Researcher: The target is the antitermination protein NusG: MSYFAVQVKTGREEIFLKSAKKVLDSKDVTFLWPRKNLRIRRRGKWQDKVASVYPGYIFLETQKIDNDLYWALRKTQGFYRFLRDNQNIEPLSKNDEEILKHFISCGEIIEKSRVAFDENDRIHIISGPLKGLEGLIVKVNRRKGRVKIRLNLYNNTLYADLGIETVASSRDENTYNSSLNSENQK

The starting binder is an antibody Fv: VH: QVQLVQSGAEVKKPGASVKLSCKASGFTFTIYSISWVRQAPGQGLEWMGEIYPPIGITNYAQKFQGRVTITADTSTSTAYMELSSLRSEDTAVYYCARIGSGGGGPFGNYLINVPDSWGQGTLVTVSS VL: DIQMTQSPSSLSASVGDKVTITCHASQGISKYLAWYQQKPGKAPKPLIYAASKLASGVPSRFSGGGSGADYTLTISSLQPEDFATYYCQQYYDTRWTFGQGTKVEIK

Structure prediction before any mutation:
């Protein structure tokens, strides 16, 4: 099995998928669309919204892109191109494939990761989709509850925001108690 | 295999404290949070709190804030829960559970951010 | 804290019946909901997470659904081994809460 990417019009991923699945009722191809939960502010309230991890991309798991699959997708509403292009279709690199598989293993919609911040404001991933991806983190936005990670796709750098939720810290409580104990012991 | 083995049953008087243990095996203790959940006889499940052992970060249910202390010893792969100022309504079975951490690709945990493995439970009886 | 209310508190059903249990959260929880099965004297067993995803080894007769504040657990064809108490749990907030439970009796 190999993994391929199709570029679609950003924001039209769902329409593309529904149309493509309707035309391609085949057991030889699986469509993959990694999605995530993000917290947004709307009308003064925080709420969650689902977004693509790779905006404008749909992935295929299949042995090959045969002629029937190729033309079915080219004619599907929202289709833009195969990667790297329509005449030179390449599977994902092993590194890109591994990251994609990681996101797919987290489910259809990637949950927020549970995090904590230490006394030096360094982020610690407690659980969730960011566990094992700490080295990809390039920015933390604590207010919005997001981290930005660096991804690659066909040797192009992409950035994605993933959701986080901060676990309340009893380290602050333990730090307070330790300060009291240190004063008494010294 | 993943195991969480809890300490034995305890009988306590009102006003005392109890400290329960939960020894982990079959997984890397330092990459998972451990949660504590209790269940009074004939009653539902009640979450008490959790710990992330590598940095000792804890999170407690509001009801137990100030009475519960959850700790971990990474050298023995053991989590502990101490409940103080015991009352008769604290009579319950106390469970520890591992929280699914995610990561690890196709061989990773299919349960993420929720308990994926539970200890056998420890009965604590509080009576005069 | 987010309050979780299950309905019904108990029910009796025959083998082969379709059973639906509901869970209401005091606010939207964005499908951060799990379901557990517990048999007497045993620790809870996870059934469903992310509102609709089956845990490993759970029979396909179990399904979950819902969104916002309202969620369901459905057993499409009740089996004798499904006699148990079922709990919902929100994990939207870092301080988890469980529903009161629904006891399913097979008669």
């Amino acid at each position: 099995m190999s993994y391929f990417a199709v570029q679609v019009k950003t924001g039209r991923e769902e329409i593309f998928l529904k149309s493509a699945k309707k035309v391609l009722d085949s057991k030889d191809v699986t469509f993959l669309w990694p999605r995530k939960n993000l917290r947004i502010r709307r009308r003064g309230k925080w709420q969650d919204k689902v977004a693509s991890v790779y905006p404008g991309y749909i992935f295929l798991e299949t042995q090959k892109i045969d002629n029937d699959l190729y033309w079915a997708l080219r004619k599907t509403q929202g289709f833009y191109r195969f990667l790297r292009d329509n005449q030179n279709i390449e599977p994902l690199s092993k590194n890109d494939e591994e990251i994609l598989k990681h996101f797919i293993s987290c489910g259809e919609i990637i949950e927020k990761s549970r995090v904590a911040f230490d006394e030096n404001d360094r982020i610690h991933i407690i659980s969730g989709p960011l566990k094992g991806l700490e080295g990809l983190i390039v920015k933390v936005n604590r207010r919005k509850g997001r981290v930005k990670i660096r991804l690659n796709l066909y040797n192009n750098t992409l950035y994605a925001d993933l959701g986080i939720e901060t676990v309340a810290s009893s380290r602050d409580e333990n730090t307070y108690n330790s300060s009291l104990n240190s004063e008494n012991q010294k | 295999q993943v195991q969480l083995v809890q300490s034995g049953a305890e009988v306590k008087k009102p006003g005392a404290s109890v400290k329960l243990s939960c020894k982990a095996s079959g997984f890397t203790f330092t990459i998972y949070s451990i949660s504590w959940v209790r269940q009074a006889p004939g009653q539902g499940l009640e979450w008490m709190g959790e710990i992330y052992p590598p940095i000792g970060i804890t999170n407690y249910a509001q009801k137990f804030q100030g009475r519960v202390t959850i700790t971990a010893d990474t050298s023995t792969s053991t989590a502990y829960m101490e409940l103080s100022s015991l009352r008769s309504e604290d009579t319950a079975v106390y469970y520890c559970a591992r929280i699914g951490s995610g990561g690890g690709g196709p061989f990773g945990n299919y349960l993420i951010n929720v308990p994926d493995s539970w200890g056998q439970g420890t009965l604590v009886t509080v009576s005069s | 804290d987010i309050q979780m209310t299950q309905s019904p508190s108990s029910l009796s059903a025959s083998v082969g019946d379709k059973v639906t249990i509901t869970c209401h959260a005091s606010q939207g929880i964005s499908k951060y909901l799990a379901w557990y099965q517990q048999k007497p004297g045993k620790a809870p067993k996870p059934l469903i997470y992310a509102a609709s995803k089956l845990a490993s080894g759970v029979p396909s007769r179990f399904s979950g659904g819902g969104s916002g504040a309202d969620y369901t657990l459905t057993i499409s064809s009740l089996q004798p081994e499904d006699f148990a108490t079922y709990y919902c749990q929100q994990y939207y907030d870092t301080r988890w809460t469980f529903g009161q439970g629904t006891k399913v009796e097979i008669k």

Where does it sit?

Modeller: Mainly across target residues 105–131, reaching Asp48 and the stretch around Val167. Numbering is sequential along each chain. Binder residues are marked heavy or light; all others are the target's. Every structure and binding effect here is computed from modelled interfaces, not measured. Each step is compared with the parent, the best design so far.

Researcher: The first step pairs heavy I31L and I55H. Heavy Ile31 grazes Ile126 and Lys131; heavy Ile55 rests on His124. Does predicted binding increase, decrease or hold?

Modeller: It decreases sharply, with no reliable pose. Polar histidine may replace isoleucine poorly, but either edit could be responsible.

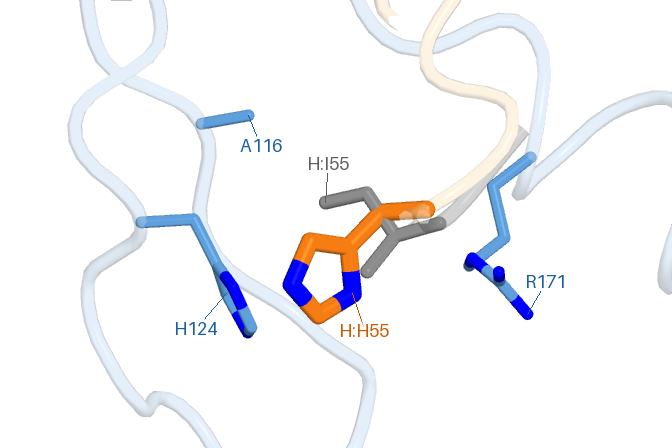
Heavy I55H near Ala116 and His124, with the old side chain gray, the new orange and target residues blue. In every panel, a dashed line is a polar contact in that particular model; the discussion ignores those that don't recur across predictions.

Researcher: Heavy Asn59 lies against Val167, and heavy Gly104 brushes His102. Will heavy N59K with G104I engage the target more strongly?

Modeller: No, far less strongly in the prediction, and no dependable pose emerges. Charge beside valine or lost glycine flexibility could explain it.

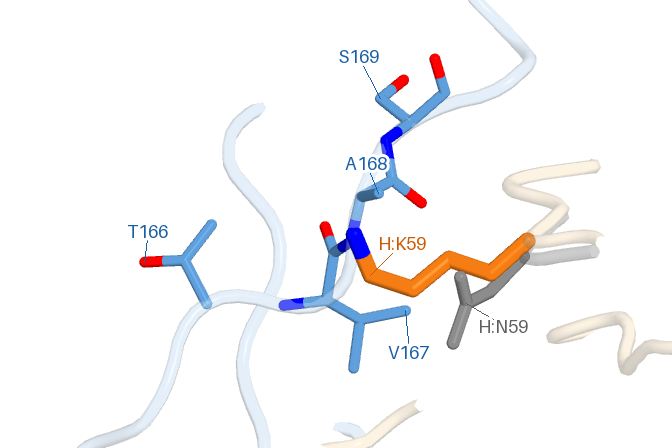
Heavy N59K near Thr166, Val167 and Ala168.

Researcher: Heavy Ser33 just reaches Arg114 and Ile126. Would swapping in heavy S33I improve our hit?

Modeller: No, it's a large predicted setback, without a convincing pose. There may be little room for a branched side chain.

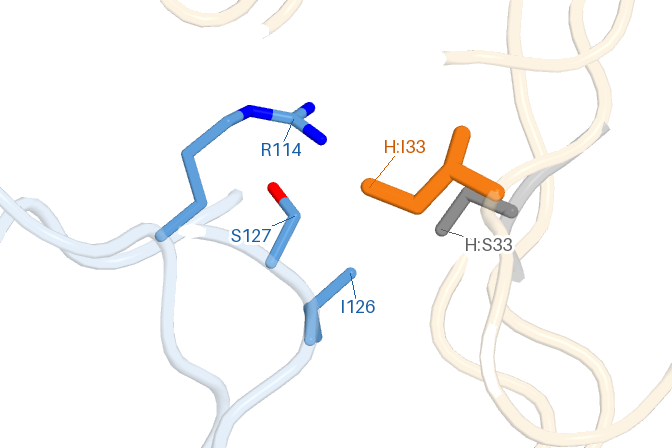
Heavy S33I near Arg114, Ile126 and Ser127.

Researcher: Is binding gained or reduced with heavy I31D, replacing the isoleucine that grazes Ile126 and Lys131?

Modeller: Gained, as modelled, so this becomes the parent. Heavy Asp31 makes a backbone hydrogen bond with Lys131, whose charge plausibly favors an acidic neighbor. The pose shifts too: heavy Tyr52 loses its Lys131 bond but meets His124, heavy Ile55 reaches Asp118, and light Lys53 bonds to Ser105's backbone.

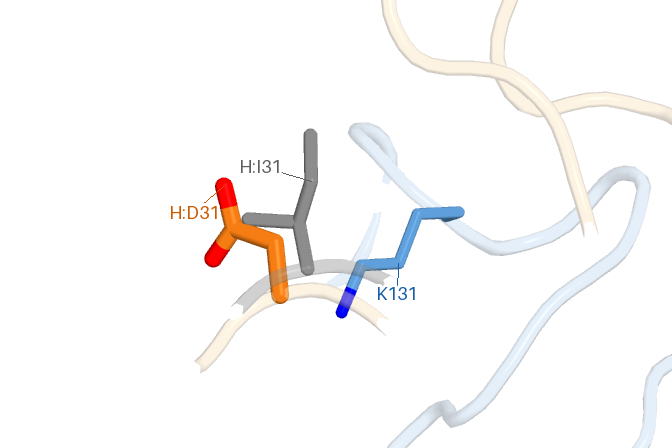
Heavy I31D beside Lys131.

Researcher: Heavy Asn113 hydrogen-bonds to Glu111, Ser127 and the backbones of Lys112 and Gly128, and touches Arg114. Light Tyr32 covers Glu111 and Lys112, bonding to the latter's backbone. Would heavy N113K with light Y32R beat the parent?

Modeller: Probably not; it's predicted to fall far short, with no trustworthy pose. Together they likely disrupt that network and crowd positive charge near Lys112 and Arg114.

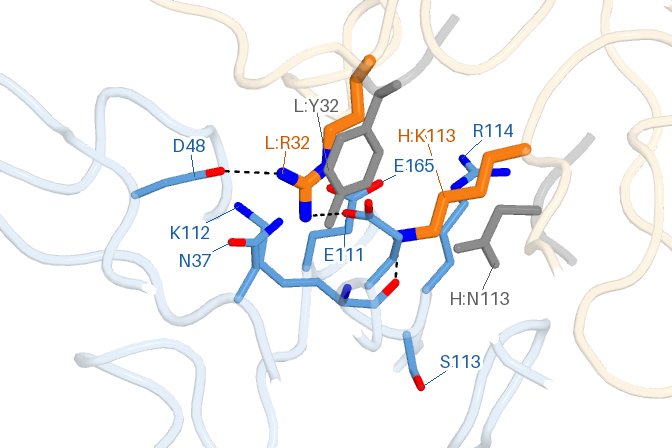
Heavy N113K and light Y32R near Glu111, Lys112 and Arg114.

Researcher: Heavy Pro106, in CDR-H3, has no lasting target contact. Is heavy P106L a gain-of-affinity edit?

Modeller: No, predicted affinity drops. Leucine reaches His102, but the pose moves and the three recently gained contacts to His124, Asp118 and Ser105 disappear. In this parent, those losses may outweigh the new contact.

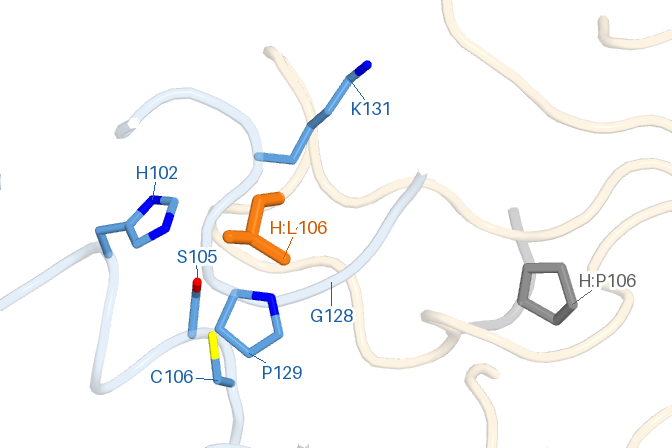
Heavy P106L near His102, Ser105 and Cys106.

Researcher: Heavy Ile55 rests on Asp118 and His124; light Ala50 skims Glu111. How would you classify heavy I55G with light A50I?

Modeller: Predicted binding is greatly decreased, and the pose is uncertain. Glycine removes a packing side chain while isoleucine may crowd Glu111; their effects can't be separated.

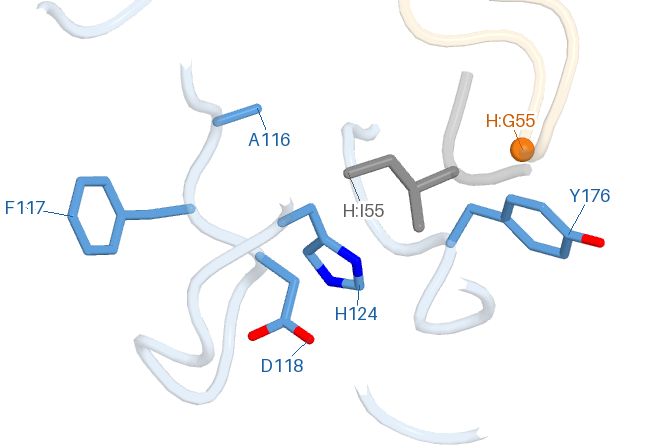
Heavy I55G near Ala116, Asp118 and His124.

Researcher: Heavy Ile57 contacts Ala116 and Ser169; light Asp93 has no consistent partner. Will heavy I57V with light D93T engage more strongly?

Modeller: Yes, more strongly by prediction, and both are carried forward. In a shifted pose, heavy Val57 meets Ala116 and Val167, and light Thr93 brushes Glu165. A snugger fit or less repulsion from Glu165 could contribute.

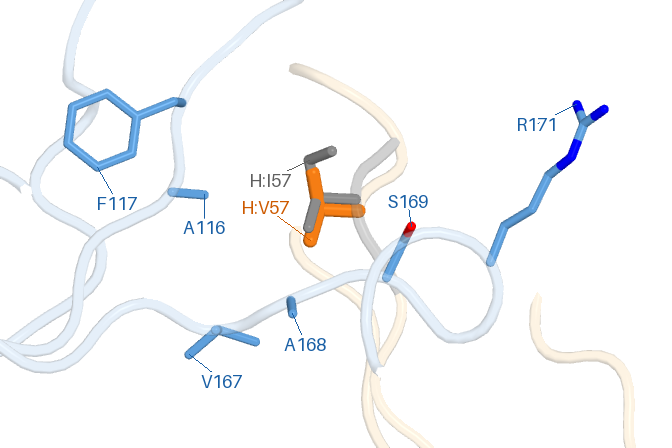
Heavy I57V near Ala116, Val167 and Ser169.

Researcher: Heavy Ser101 touches Ser127 and bonds backbone to backbone with Gly128. Light Tyr91 lies against Glu111 and hydrogen-bonds to it. Would heavy S101Y with light Y91F be an improvement?

Modeller: No, a major computed setback, lacking a credible pose. Tyrosine may crowd the Gly128 loop, and phenylalanine has no hydroxyl to offer Glu111.

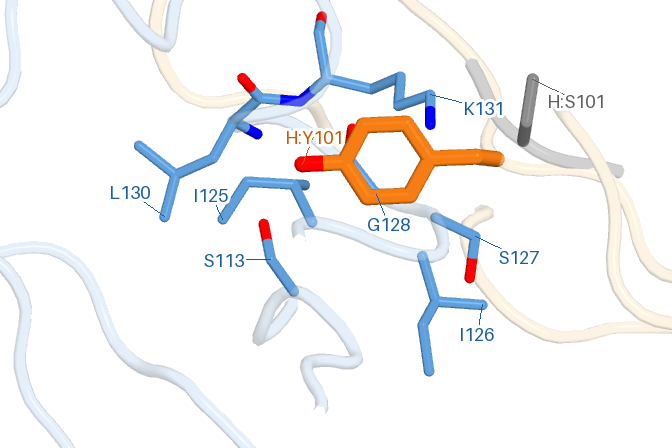
Heavy S101Y near Ser127, Gly128 and Lys131.

Researcher: Back to heavy Ser33, at the edge of Arg114 and Ile126. Is binding gained or reduced with heavy S33W?

Modeller: Heavily reduced in the prediction, with no settled pose. Alongside the isoleucine result, this suggests a space too tight for bulky hydrophobic groups.

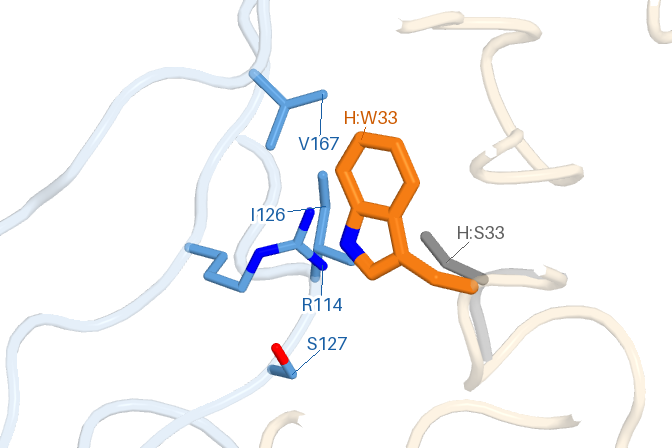
Heavy S33W near Arg114, Ile126 and Val167.

Researcher: Light Tyr92 now leans on Asp48 and hydrogen-bonds to it. If light Y92Q were built, would it beat the parent?

Modeller: Probably not; they're predicted to be about even, so the parent stays. Glutamine makes a backbone bond with Lys112, and the pose shifts, bringing light Trp96 against Arg114. Heavy Val57 loses both contacts and heavy Ser101 its Gly128 bond, so gains and losses apparently cancel.

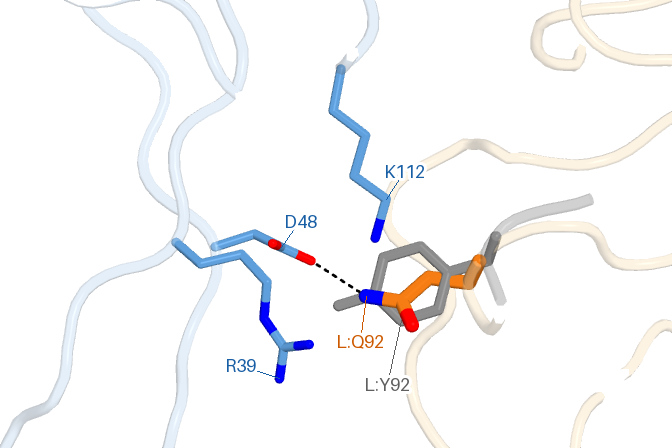
Light Y92Q near Asp48 and Lys112.

Researcher: Heavy Ser101 contacts Ser127 and Gly128; light Trp96 only skims Arg114. Does heavy S101N with light W96F raise affinity?

Modeller: Yes, predicted affinity improves, giving a new parent. Heavy Asn101 keeps both contacts and adds Lys131, while light Phe96 settles against Arg114. Light Lys53 gains Gly107, though heavy Val57 loses Val167. Either the longer polar side chain or the smaller ring may fit better.

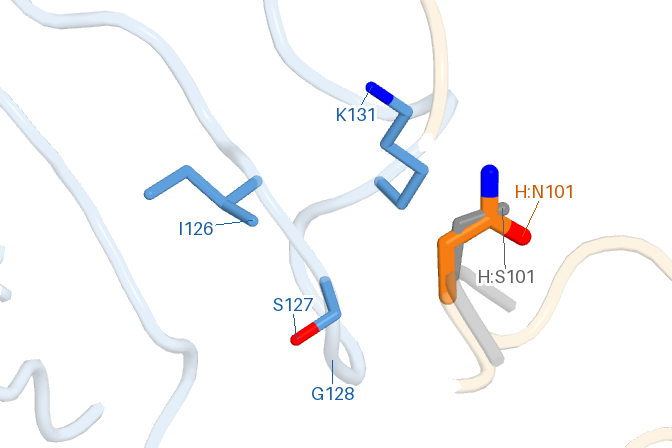
Heavy S101N near Ser127, Gly128 and Lys131.

Researcher: Heavy Asn101 holds those three contacts; light Tyr92 engages Asp48 and makes a backbone bond with Lys112. Classify heavy N101Y with light Y92I.

Modeller: Modelled binding is steeply decreased, with no clear pose. Tyrosine at heavy 101 again looks too bulky, though it never appears alone, and isoleucine's side chain cannot hydrogen-bond to Asp48.

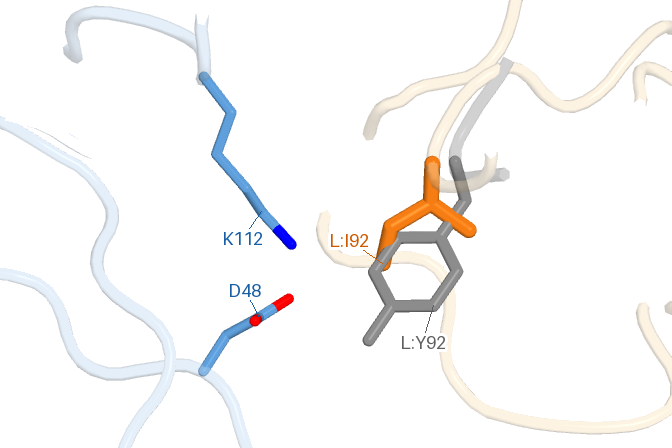
Light Y92I near Asp48 and Lys112.

Researcher: Heavy Pro54 has no stable contact, and light Lys53 touches Gly107. Will heavy P54K with light K53R engage more strongly?

Modeller: Yes, the prediction is stronger, and both join the parent. Heavy Lys54 only grazes His124. Light Arg53 keeps Gly107 and bonds to Ser105's backbone. Arginine's hydrogen-bond donors plausibly suit that helix end, though neither edit is isolated.

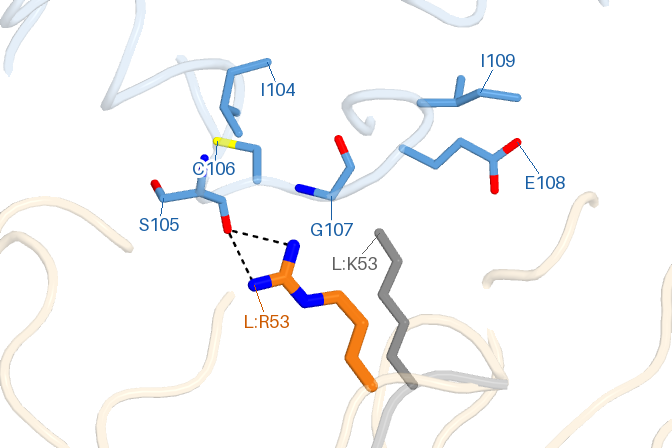
Light K53R near Ser105, Cys106 and Gly107.

Researcher: Neither heavy Pro106 nor heavy Phe107 keeps a target contact. Would heavy P106L with F107L improve our hit?

Modeller: No, it's a lateral change in the prediction, so the parent stays. Heavy Leu106 again meets His102, while heavy Leu107 finds no steady partner. No contacts are lost elsewhere this time, perhaps explaining the milder result.

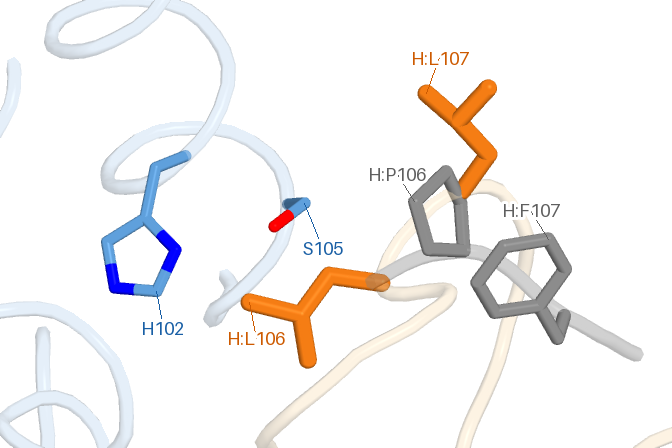
Heavy P106L and F107L near His102 and Ser105.

Researcher: Heavy Val57 rests on Ala116; light Tyr92 engages Asp48 and Lys112. Is binding gained or reduced with heavy V57F plus light Y92T?

Modeller: Greatly reduced, as computed. Heavy Phe57 spreads across Ala116, Val167, Ala168 and Ser169, and heavy Asp31 regains a backbone bond with Lys131. But light Thr92 loses Asp48 and merely brushes Lys112, and heavy Ile55 loses Asp118. The added packing seems not to repay those losses.

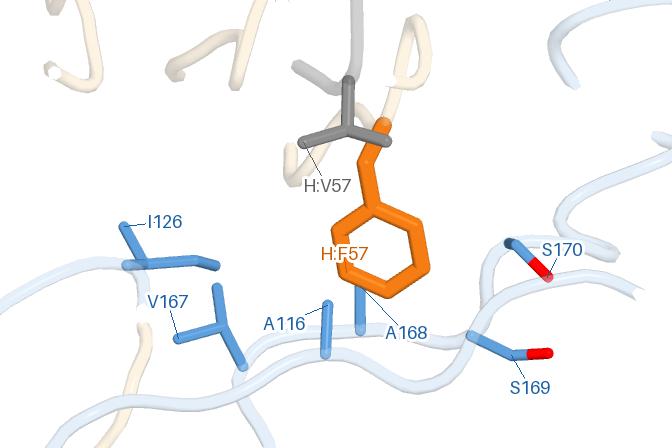
Heavy V57F near Ala116, Val167, Ala168 and Ser169.

Researcher: Which design comes out best?

Modeller: The one carrying heavy I31D, P54K, I57V and S101N with light K53R, D93T and W96F. It is predicted to bind far better than the start, with a confidently modelled interface: VH: QVQLVQSGAEVKKPGASVKLSCKASGFTFTDYSISWVRQAPGQGLEWMGEIYPKIGVTNYAQKFQGRVTITADTSTSTAYMELSSLRSEDTAVYYCARIGNGGGGPFGNYLINVPDSWGQGTLVTVSS VL: DIQMTQSPSSLSASVGDKVTITCHASQGISKYLAWYQQKPGKAPKPLIYAASRLASGVPSRFSGGGSGADYTLTISSLQPEDFATYYCQQYYTTRFTFGQGTKVEIK

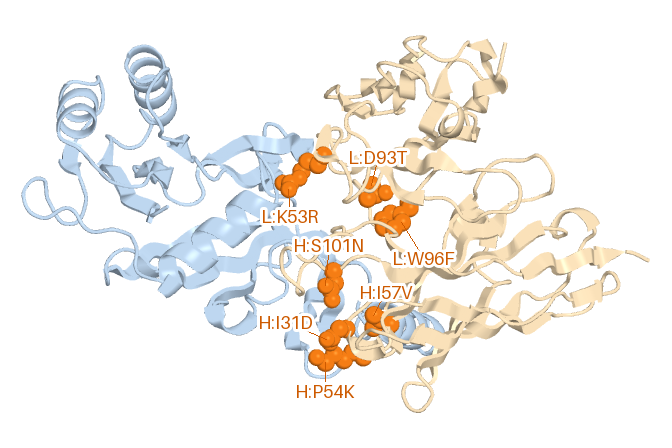
The final complex, target pale blue and binder pale orange, with side chains that differ from the start as orange spheres.

Researcher: What does this target want from a binder?

Modeller: The predictions favor keeping a polar core: heavy Asn113 bonding to Glu111, Ser127 and nearby backbone, light Tyr32 and Tyr91 on Glu111, and heavy Glu50 in a salt bridge with Arg114. Light Ser30 and Tyr92 hold Asp48, though glutamine is tolerated at light 92.

Around that core, they favor hydrophobic packing: heavy Tyr52 on Ile126, heavy Ile55 on His124, heavy Val57 on Ala116, heavy Ile112 on Cys106 and light Phe96 on Arg114. They also favor aspartate at heavy 31 near Lys131, a compact polar residue at heavy 101 and arginine at light 53, although support for the latter two comes from paired edits.

Avoid bulky hydrophobic residues at heavy 33, and expect no benefit from leucine at heavy 106. On paired evidence alone, be wary of tyrosine at heavy 101, branched residues at light 92, and replacing heavy Ile55 or the core's hydrogen-bonding side chains.